# Fitting a nanobody to dihydroneopterin triphosphate 2'-epimerase

A phenylalanine sits on a helix of bacterial dihydroneopterin triphosphate 2'-epimerase, offering its flat, oily ring in a patch that mixes aromatic and polar side chains. Here a nanobody aimed at that patch changes by one replacement at a time. Nothing below is measured: structures and outcomes alike are computed.

The target sequence: MGTIKLKKIRARTIIGCMGIERVEKQDILINLEVKYDSTKASLSDNVEDSLNYKDLEGKVVEFVENSDFHILERLSRAILEFILQDSRIKWSSIEIEKPKALKFCDTVSYSITSDDI

The starting nanobody: EVQLVESGGGLVQAGGSLRLSCVASGITISGHWLAWYRQPPGNERDWVATILGKATFYADSVKGRFTVSRDNAKNTLYLQMNSLEPEDTATYYCWDFDSQIWGQGTLVTVSS

The two are predicted to dock like this:
Amino acid sequence: MGTIKLKKIRARTIIGCMGIERVEKQDILINLEVKYDSTKASLSDNVEDSLNYKDLEGKVVEFVENSDFHILERLSRAILEFILQDSRIKWSSIEIEKPKALKFCDTVSYSITSDDI
Amino acid sequence: EVQLVESGGGLVQAGGSLRLSCVASGITISGHWLAWYRQPPGNERDWVATILGKATFYADSVKGRFTVSRDNAKNTLYLQMNSLEPEDTATYYCWDFDSQIWGQGTLVTVSS
């Protein structure tokens, strides 16, 4: 099993329960880890045997930017279930940060793994 | 009672087309994350397509041939299947993430 890490994926989405949060998109950061059987790719040096992380990044951003969930717990679960539709992904971990959400800290985040769902 | 009901399956020759429908009742599916899955005979259920908002996503095996869409006024999810192959033979199910419910399935058989 190899692990691909996509760090600080930038996206803008509707997230939160407050009135303004339902109509204005917020900046979020997504830290994503996925595990897949990389044995064939590691031996062949063939990109077609690999999990395409550029494609994964693009799909995650598109999914997130078309969502309007209320809380990070729901958004995080939705993203995990979405990426796990690809049967090559055997395990995943996600952390979503709202870097401008709080006055006295740099960011707030929520994280879960596929073990938790 | 919340239900998803698929229809439009049947027997079709390779190269042909079918349109599947999934009608929701007891819930409004506008804004929901909806998906199509399929279960080939004797095999596990495989993901086919997803729609969320304006975004659509497809399994590699169906990309370019299948189109997922939604009609919110009719509370209905669609799957347009073109250029059908025998490997597309399966029972097709719709699924709603928001309610966590599945439809009962509609059988598609593609003959060579």
């Amino acid at each position: 099993m190899g692990t691909i890490k996509l760090k600080k994926i930038r996206a803008r989405t509707i997230i939160g329960c407050m009135g303004i949060e339902r109509v204005e998109k917020q900046d979020i950061l997504i830290n994503l880890e996925v595990k897949y059987d990389s044995t064939k790719a590691s031996l062949s040096d063939n990109v077609e045997d690999s999990l395409n992380y550029k494609d994964l990044e693009g799909k995650v951003v598109e999914f997130v930017e078309n969502s309007d969930f209320h809380i990070l717990e729901r958004l995080s679960r939705a993203i995990l279930e979405f990426i796990l539709q690809d049967s090559r992904i055997k395990w995943s971990s996600i952390e979503i940060e709202k870097p401008k959400a709080l006055k006295f800290c740099d960011t707030v985040s929520y994280s879960i793994t596929s073990d938790d769902i | 009672e919340v239900q998803l009901v698929e229809s439009g399956g049947g027997l079709v020759q390779a190269g042909g087309s079918l349109r599947l429908s999934c009608v929701a009742s007891g819930i409004t599916i506008s804004g929901h994350w909806l998906a199509w899955y399929r279960q080939p005979p004797g095999n596990e259920r495989d993901w086919v397509a997803t729609i969320l908002g304006k975004a659509t996503f497809y399994a590699d095996s169906v990309k370019g041939r299948f189109t997922v869409s939604r009609d919110n006024a009719k509370n209905t999810l669609y799957l347009q299947m073109n250029s059908l192959e025998p490997e597309d033979t399966a029972t097709y199910y719709c699924w709603d993430f928001d309610s966590q419910i599945w439809g009962q399935g509609t059988l598609v058989t593609v003959s060579s």

Numbering runs sequentially along each chain, with no antibody scheme. That phenylalanine is target F63, and at the outset binder W33, L52 and F57 gather around it. Each step is compared with the parent sequence, meaning the best design so far.

Step 1. A55H puts histidine in the binder's CDR2 loop, where alanine rests against target E62 and N66. It would seem that A55H leaves predicted affinity for the target far lower. The variant finds no convincing pose, possibly because a ring cannot fit where a methyl group meets the helix.

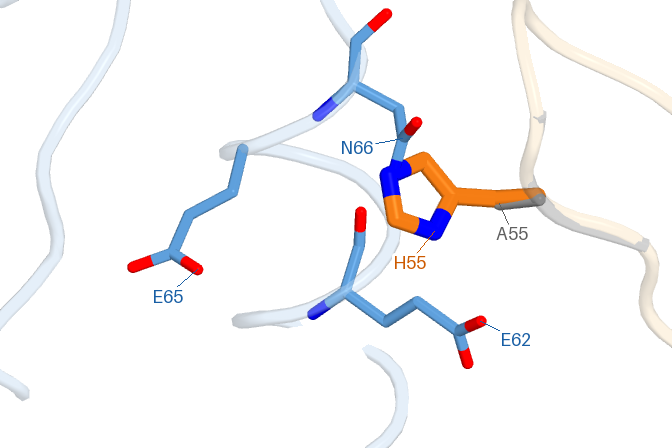
A55H laid onto the parent's pose, with the old side chain gray, the new one orange and target E62, E65 and N66 blue. Throughout, dashed lines are the polar contacts of just the one model drawn; the description keeps to bonds found in a majority of the models.

Step 2. F97I replaces a CDR3 ring that lies against target F69, R74, A78 and E81. The F97I variant is predicted to bind the target much worse. Isoleucine only grazes target E81 and Q85, and backbone hydrogen bonds from binder K54 to target N66 and binder D98 to target R74 disappear. The branched side chain may unsettle how the loops sit.

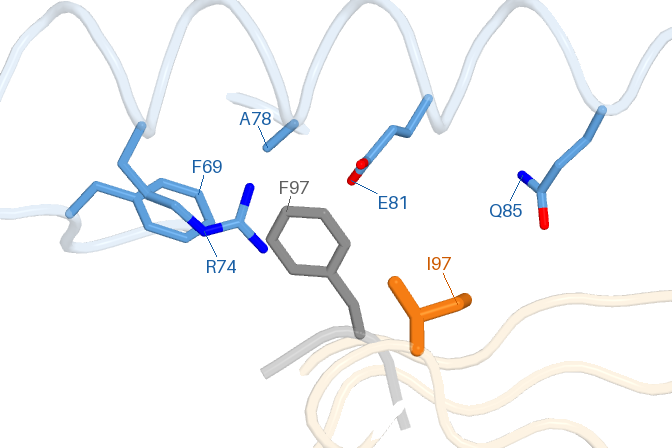
F97I with target F69, R74, A78, E81 and Q85.

Step 3. T50Q lengthens a CDR2 threonine that touches target F82 and hydrogen-bonds to Q85. The expected effect on affinity is strongly detrimental. No reliable pose emerges. Glutamine can also form hydrogen bonds, but it probably needs more room than this spot offers.

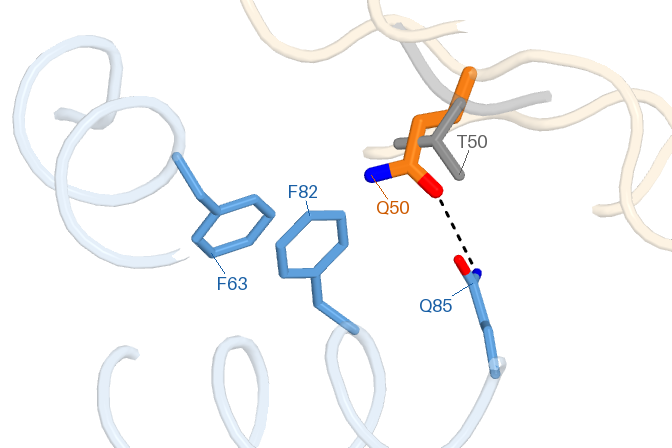
T50Q with target F63, F82 and Q85.

Step 4. F57Y adds a hydroxyl to the CDR2 ring nestled among target K59, E62, F63 and F82. With F57Y in place, the binder is predicted to fall far short of the parent sequence. There is no dependable pose to inspect, but a snug, oily site could struggle to house the extra polar group.

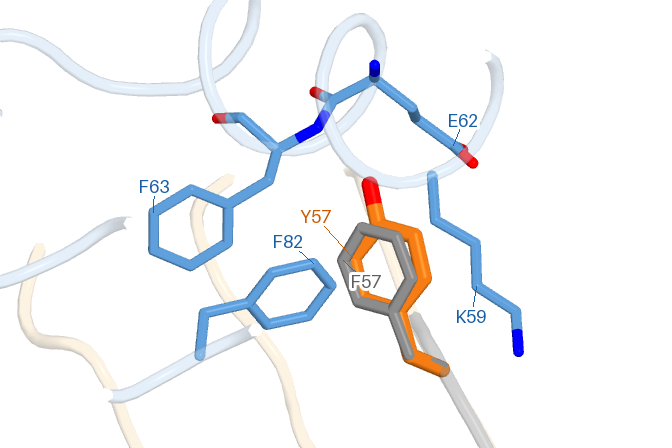
F57Y laid onto the parent's pose, with target K59, E62, F63 and F82.

Step 5. L52I moves the branch point of a CDR2 side chain that contacts target F63, N66 and S67. Taken on its own, L52I appears to favor binding in the model, and it joins the parent sequence. Isoleucine touches the same residues, so the contacts do not explain the gain; a subtly better fit is one possibility.

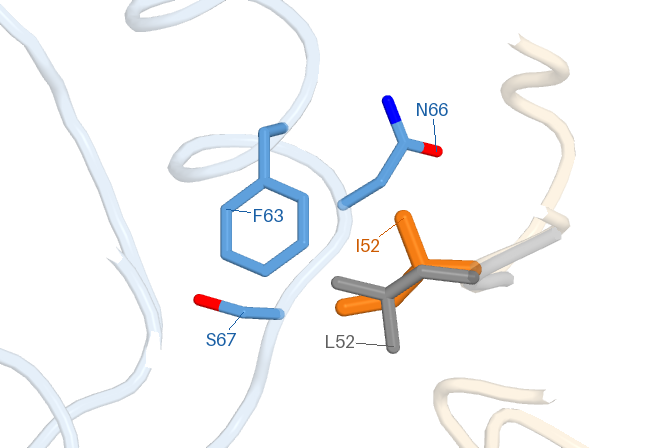
L52I with target F63, N66 and S67.

Step 6. T28N changes a CDR1 threonine that makes no lasting contact with the target. The modelled interface after T28N is plausibly as stable as before, and the parent sequence keeps threonine. Asparagine finds no steady partner either, which likely explains the indifference.

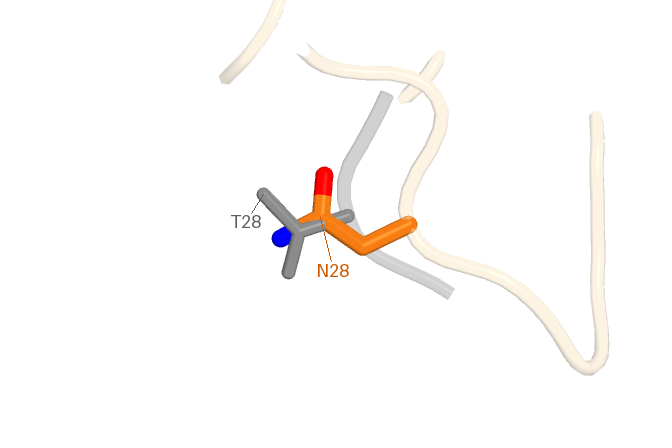
T28N, with no target residue near enough to draw.

Step 7. F57D puts a short, negatively charged side chain in place of the binder ring beside target K59, E62, F63 and F82. It would seem that F57D leaves computed affinity much lower. No trustworthy pose results. Any attraction to target K59 is presumably outweighed by lost packing and repulsion from E62.

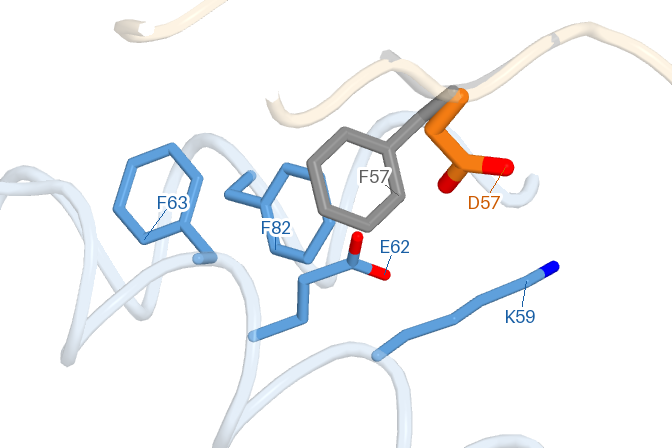
F57D laid onto the parent's pose, with target K59, E62, F63 and F82.

Step 8. K54R exchanges one positive residue for another in CDR2, where lysine's backbone hydrogen-bonds to target N66. The K54R variant is predicted to bind about as well, and lysine stays. Arginine makes the same backbone bond, suggesting that the side chain has little to do here.

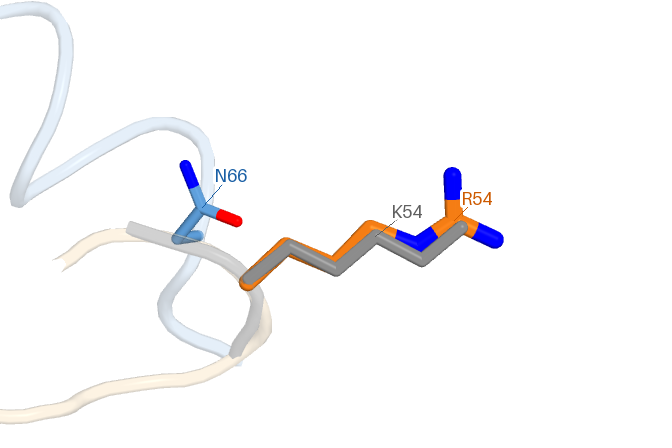
K54R with target N66.

Step 9. F57L offers a nonaromatic hydrophobic side chain where the binder's phenylalanine meets target K59, E62, F63 and F82. The predicted effect on affinity is severely detrimental. The variant lacks a credible pose. Oiliness alone seems insufficient, perhaps because leucine has neither the reach nor the flat face of the ring.

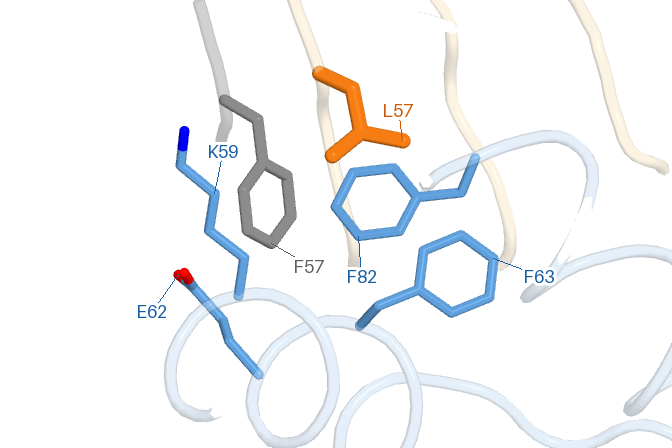
F57L with target K59, E62, F63 and F82.

Step 10. W33L shrinks a CDR1 tryptophan that spans target F63, A78, E81 and F82. With W33L in place, the binder is predicted to outperform the parent sequence, and the replacement is carried forward. Leucine touches target F63 and F69, while binder F97 gains contact with target R77. Removing bulk may let the neighboring loop settle more comfortably.

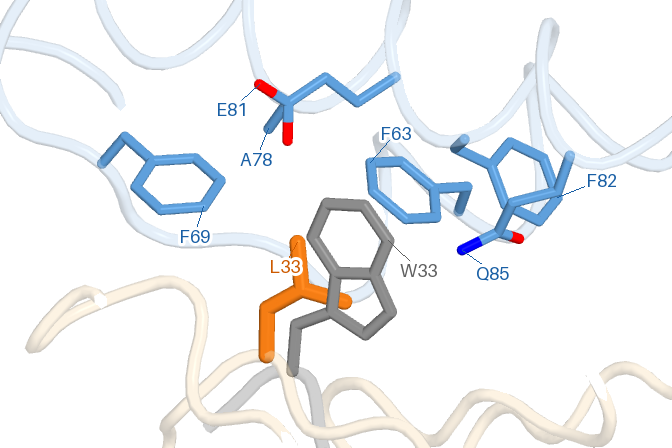
W33L with target F63, F69, A78, E81, F82 and Q85.

Step 11. G53L adds a side chain to a CDR2 glycine that just brushes target N66. Taken on its own, G53L appears to disfavor modelled binding strongly. Leucine reaches target S67 and D68, the pose shifts, and binder D98 gains a salt bridge to target R74. However, binder L33 leaves target F69, and binder I52 and K54 lose their hold on target N66. The new contacts apparently cannot repay that disruption.

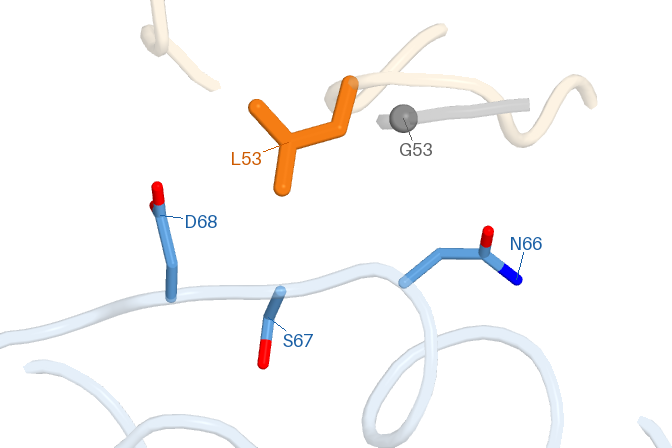
G53L with target N66, S67 and D68.

Step 12. L33F puts a ring back in CDR1, where leucine now contacts target F63 and F69. The computed interface after L33F is plausibly more stable, and this variant becomes the parent sequence. Phenylalanine lies against target F63, A78, E81, F82 and Q85. Binder W95 also gains contact with target E81, and binder D98 forms a salt bridge with target R74. The ring seems to offer tryptophan's coverage with less bulk.

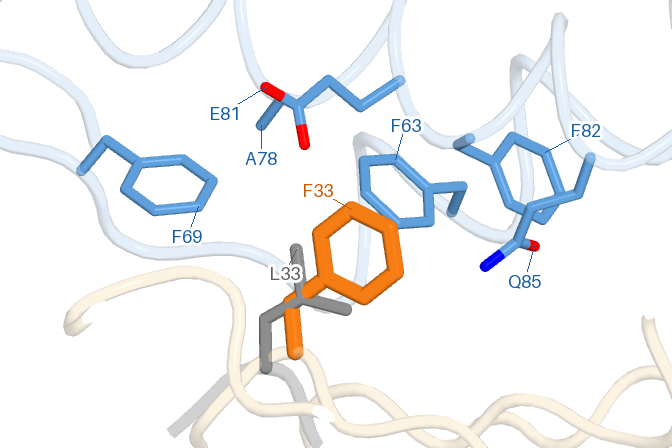
L33F with target F63, F69, A78, E81, F82 and Q85.

Step 13. F97A removes the CDR3 ring that now touches target F69, R74, R77, A78 and E81. It would seem that F97A leaves predicted affinity about where it was, so phenylalanine stays. Alanine makes a backbone hydrogen bond to target R74, while binder D98 loses both its backbone bond and its salt bridge to that residue. The new bond may compensate in a way isoleucine did not, although the parent sequence has also changed since step 2.

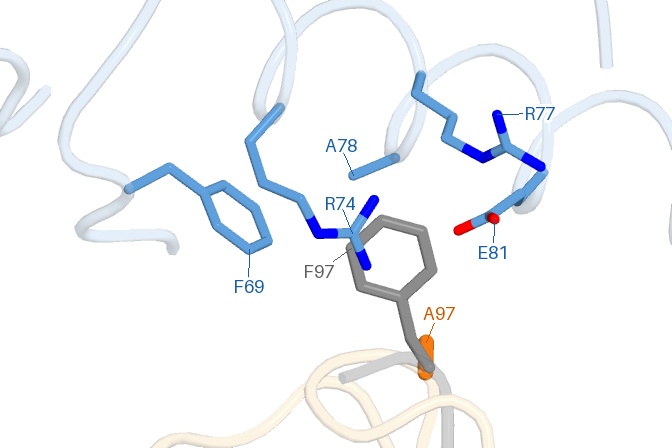
F97A with target F69, R74, R77, A78 and E81.

Step 14. F57V substitutes a small, branched side chain for the binder ring set against target K59, E62, F63 and F82. The F57V variant is expected to bind far worse. It yields no well-defined pose, and valine is probably too short to fill the space the ring leaves.

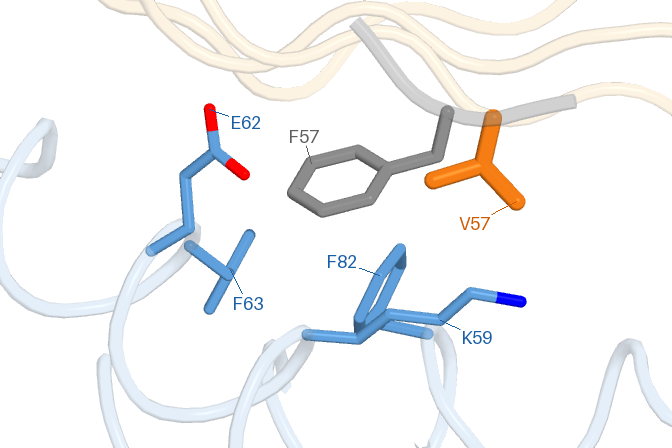
F57V with target K59, E62, F63 and F82.

Step 15. K54E reverses the charge of the CDR2 residue whose backbone bonds to target N66. No real effect on affinity is expected, and the parent sequence is unchanged. Glutamate preserves the bond just as arginine does, further evidence that the backbone does the work.

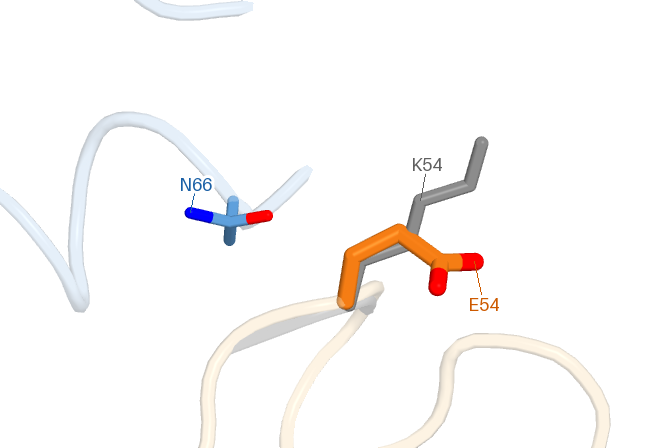
K54E with target N66.

Step 16. T50H introduces a polar ring where the binder's threonine leans on target F82 and hydrogen-bonds to Q85. With T50H in place, the binder is predicted to underperform the parent sequence by a wide margin. Its pose is uncertain. As with glutamine, crowding is a reasonable explanation.

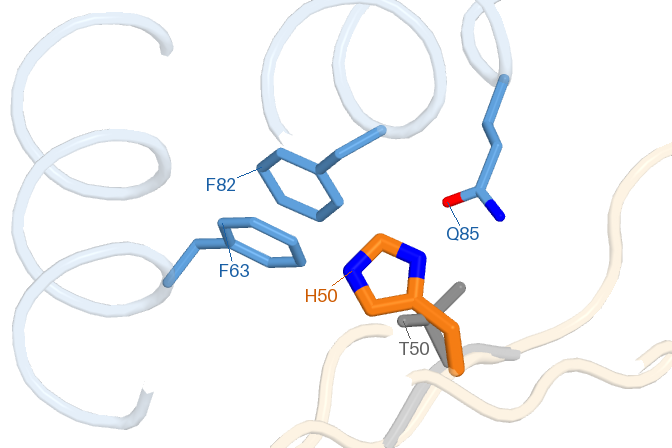
T50H laid onto the parent's pose, with target F63, F82 and Q85.

Step 17. T28D brings a negative charge to the CDR1 position where threonine has no steady target partner. Taken on its own, T28D appears binding-neutral in the prediction, and it is not kept. Aspartate also makes no lasting contact, consistent with a position outside the interface.

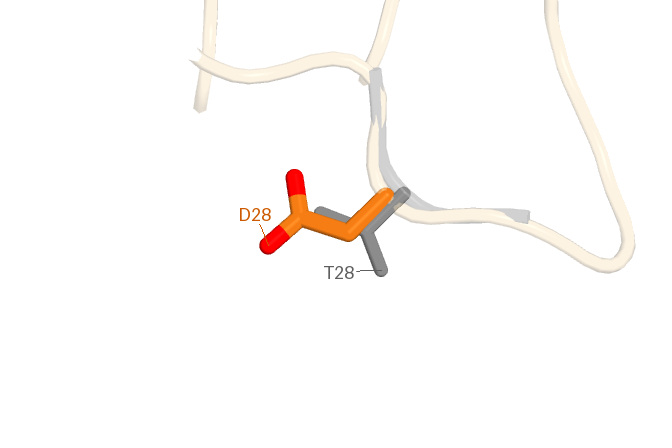
T28D, with no target residue near enough to draw.

Step 18. D98M removes the charge from a CDR3 aspartate that holds target R74 through a backbone hydrogen bond and a salt bridge. The modelled interface after D98M is plausibly far less stable. Methionine rests on target F69 and R74 but makes neither polar link. Binder F33, W95 and F97 also lose contact with target Q85, E81 and F69, respectively. Since step 13 gives up the salt bridge at little cost, this wider loosening may be the larger problem.

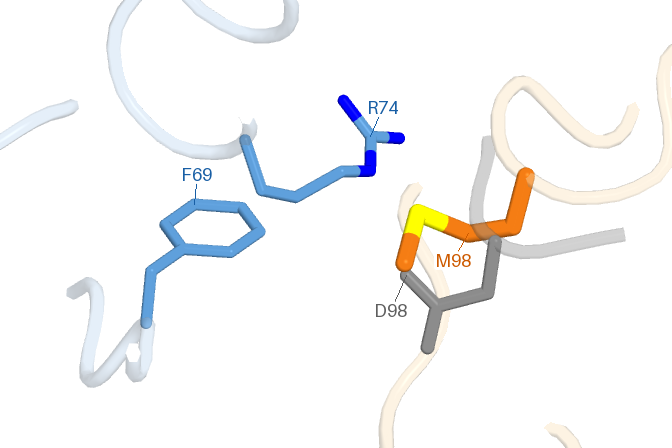
D98M with target F69 and R74.

The best design overall comes from step 12. It carries L52I and W33F, the latter reached by way of leucine. It has a confidently modelled interface and is predicted to bind far better than the starting nanobody.

The final sequence: EVQLVESGGGLVQAGGSLRLSCVASGITISGHFLAWYRQPPGNERDWVATIIGKATFYADSVKGRFTVSRDNAKNTLYLQMNSLEPEDTATYYCWDFDSQIWGQGTLVTVSS

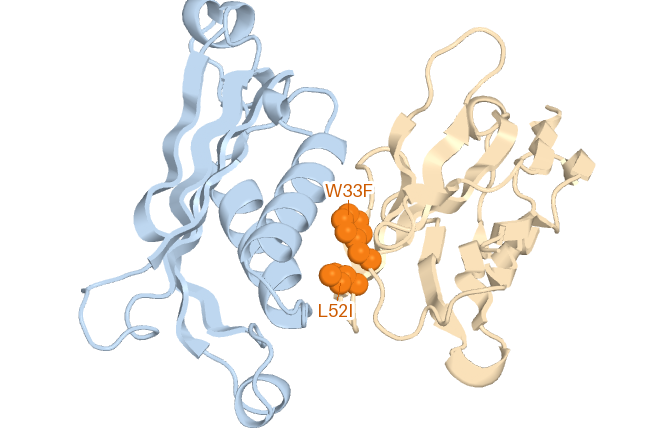
The whole final complex, with the target pale blue, the binder pale orange and the side chains that differ from the start as orange spheres.

What does this target want from a binder? The predictions favor carefully sized hydrophobic side chains over target F63, F69 and F82. At binder position 33, phenylalanine beats leucine, which beats tryptophan, and at 52 isoleucine is preferred to leucine. Position 57 calls for phenylalanine, with tyrosine, leucine, valine and aspartate all faring far worse.

Around that core, the favored designs keep polar links: binder T50 to target Q85, the backbone of binder position 54 to target N66, and the CDR3 backbone to target R74. In the final model, binder Y37 and W47 also hydrogen-bond to target Q85, and binder Q100 to target E81. Aspartate suits binder position 98 much better than methionine. Position 97 accepts phenylalanine or alanine in the final design, whereas isoleucine does poorly in the starting one.

Binder positions 28 and 54 tolerate the replacements tried but gain nothing from them. The predictions argue against extra bulk at binder T50, G53 and A55, where small residues seem to let CDR2 sit close to the target.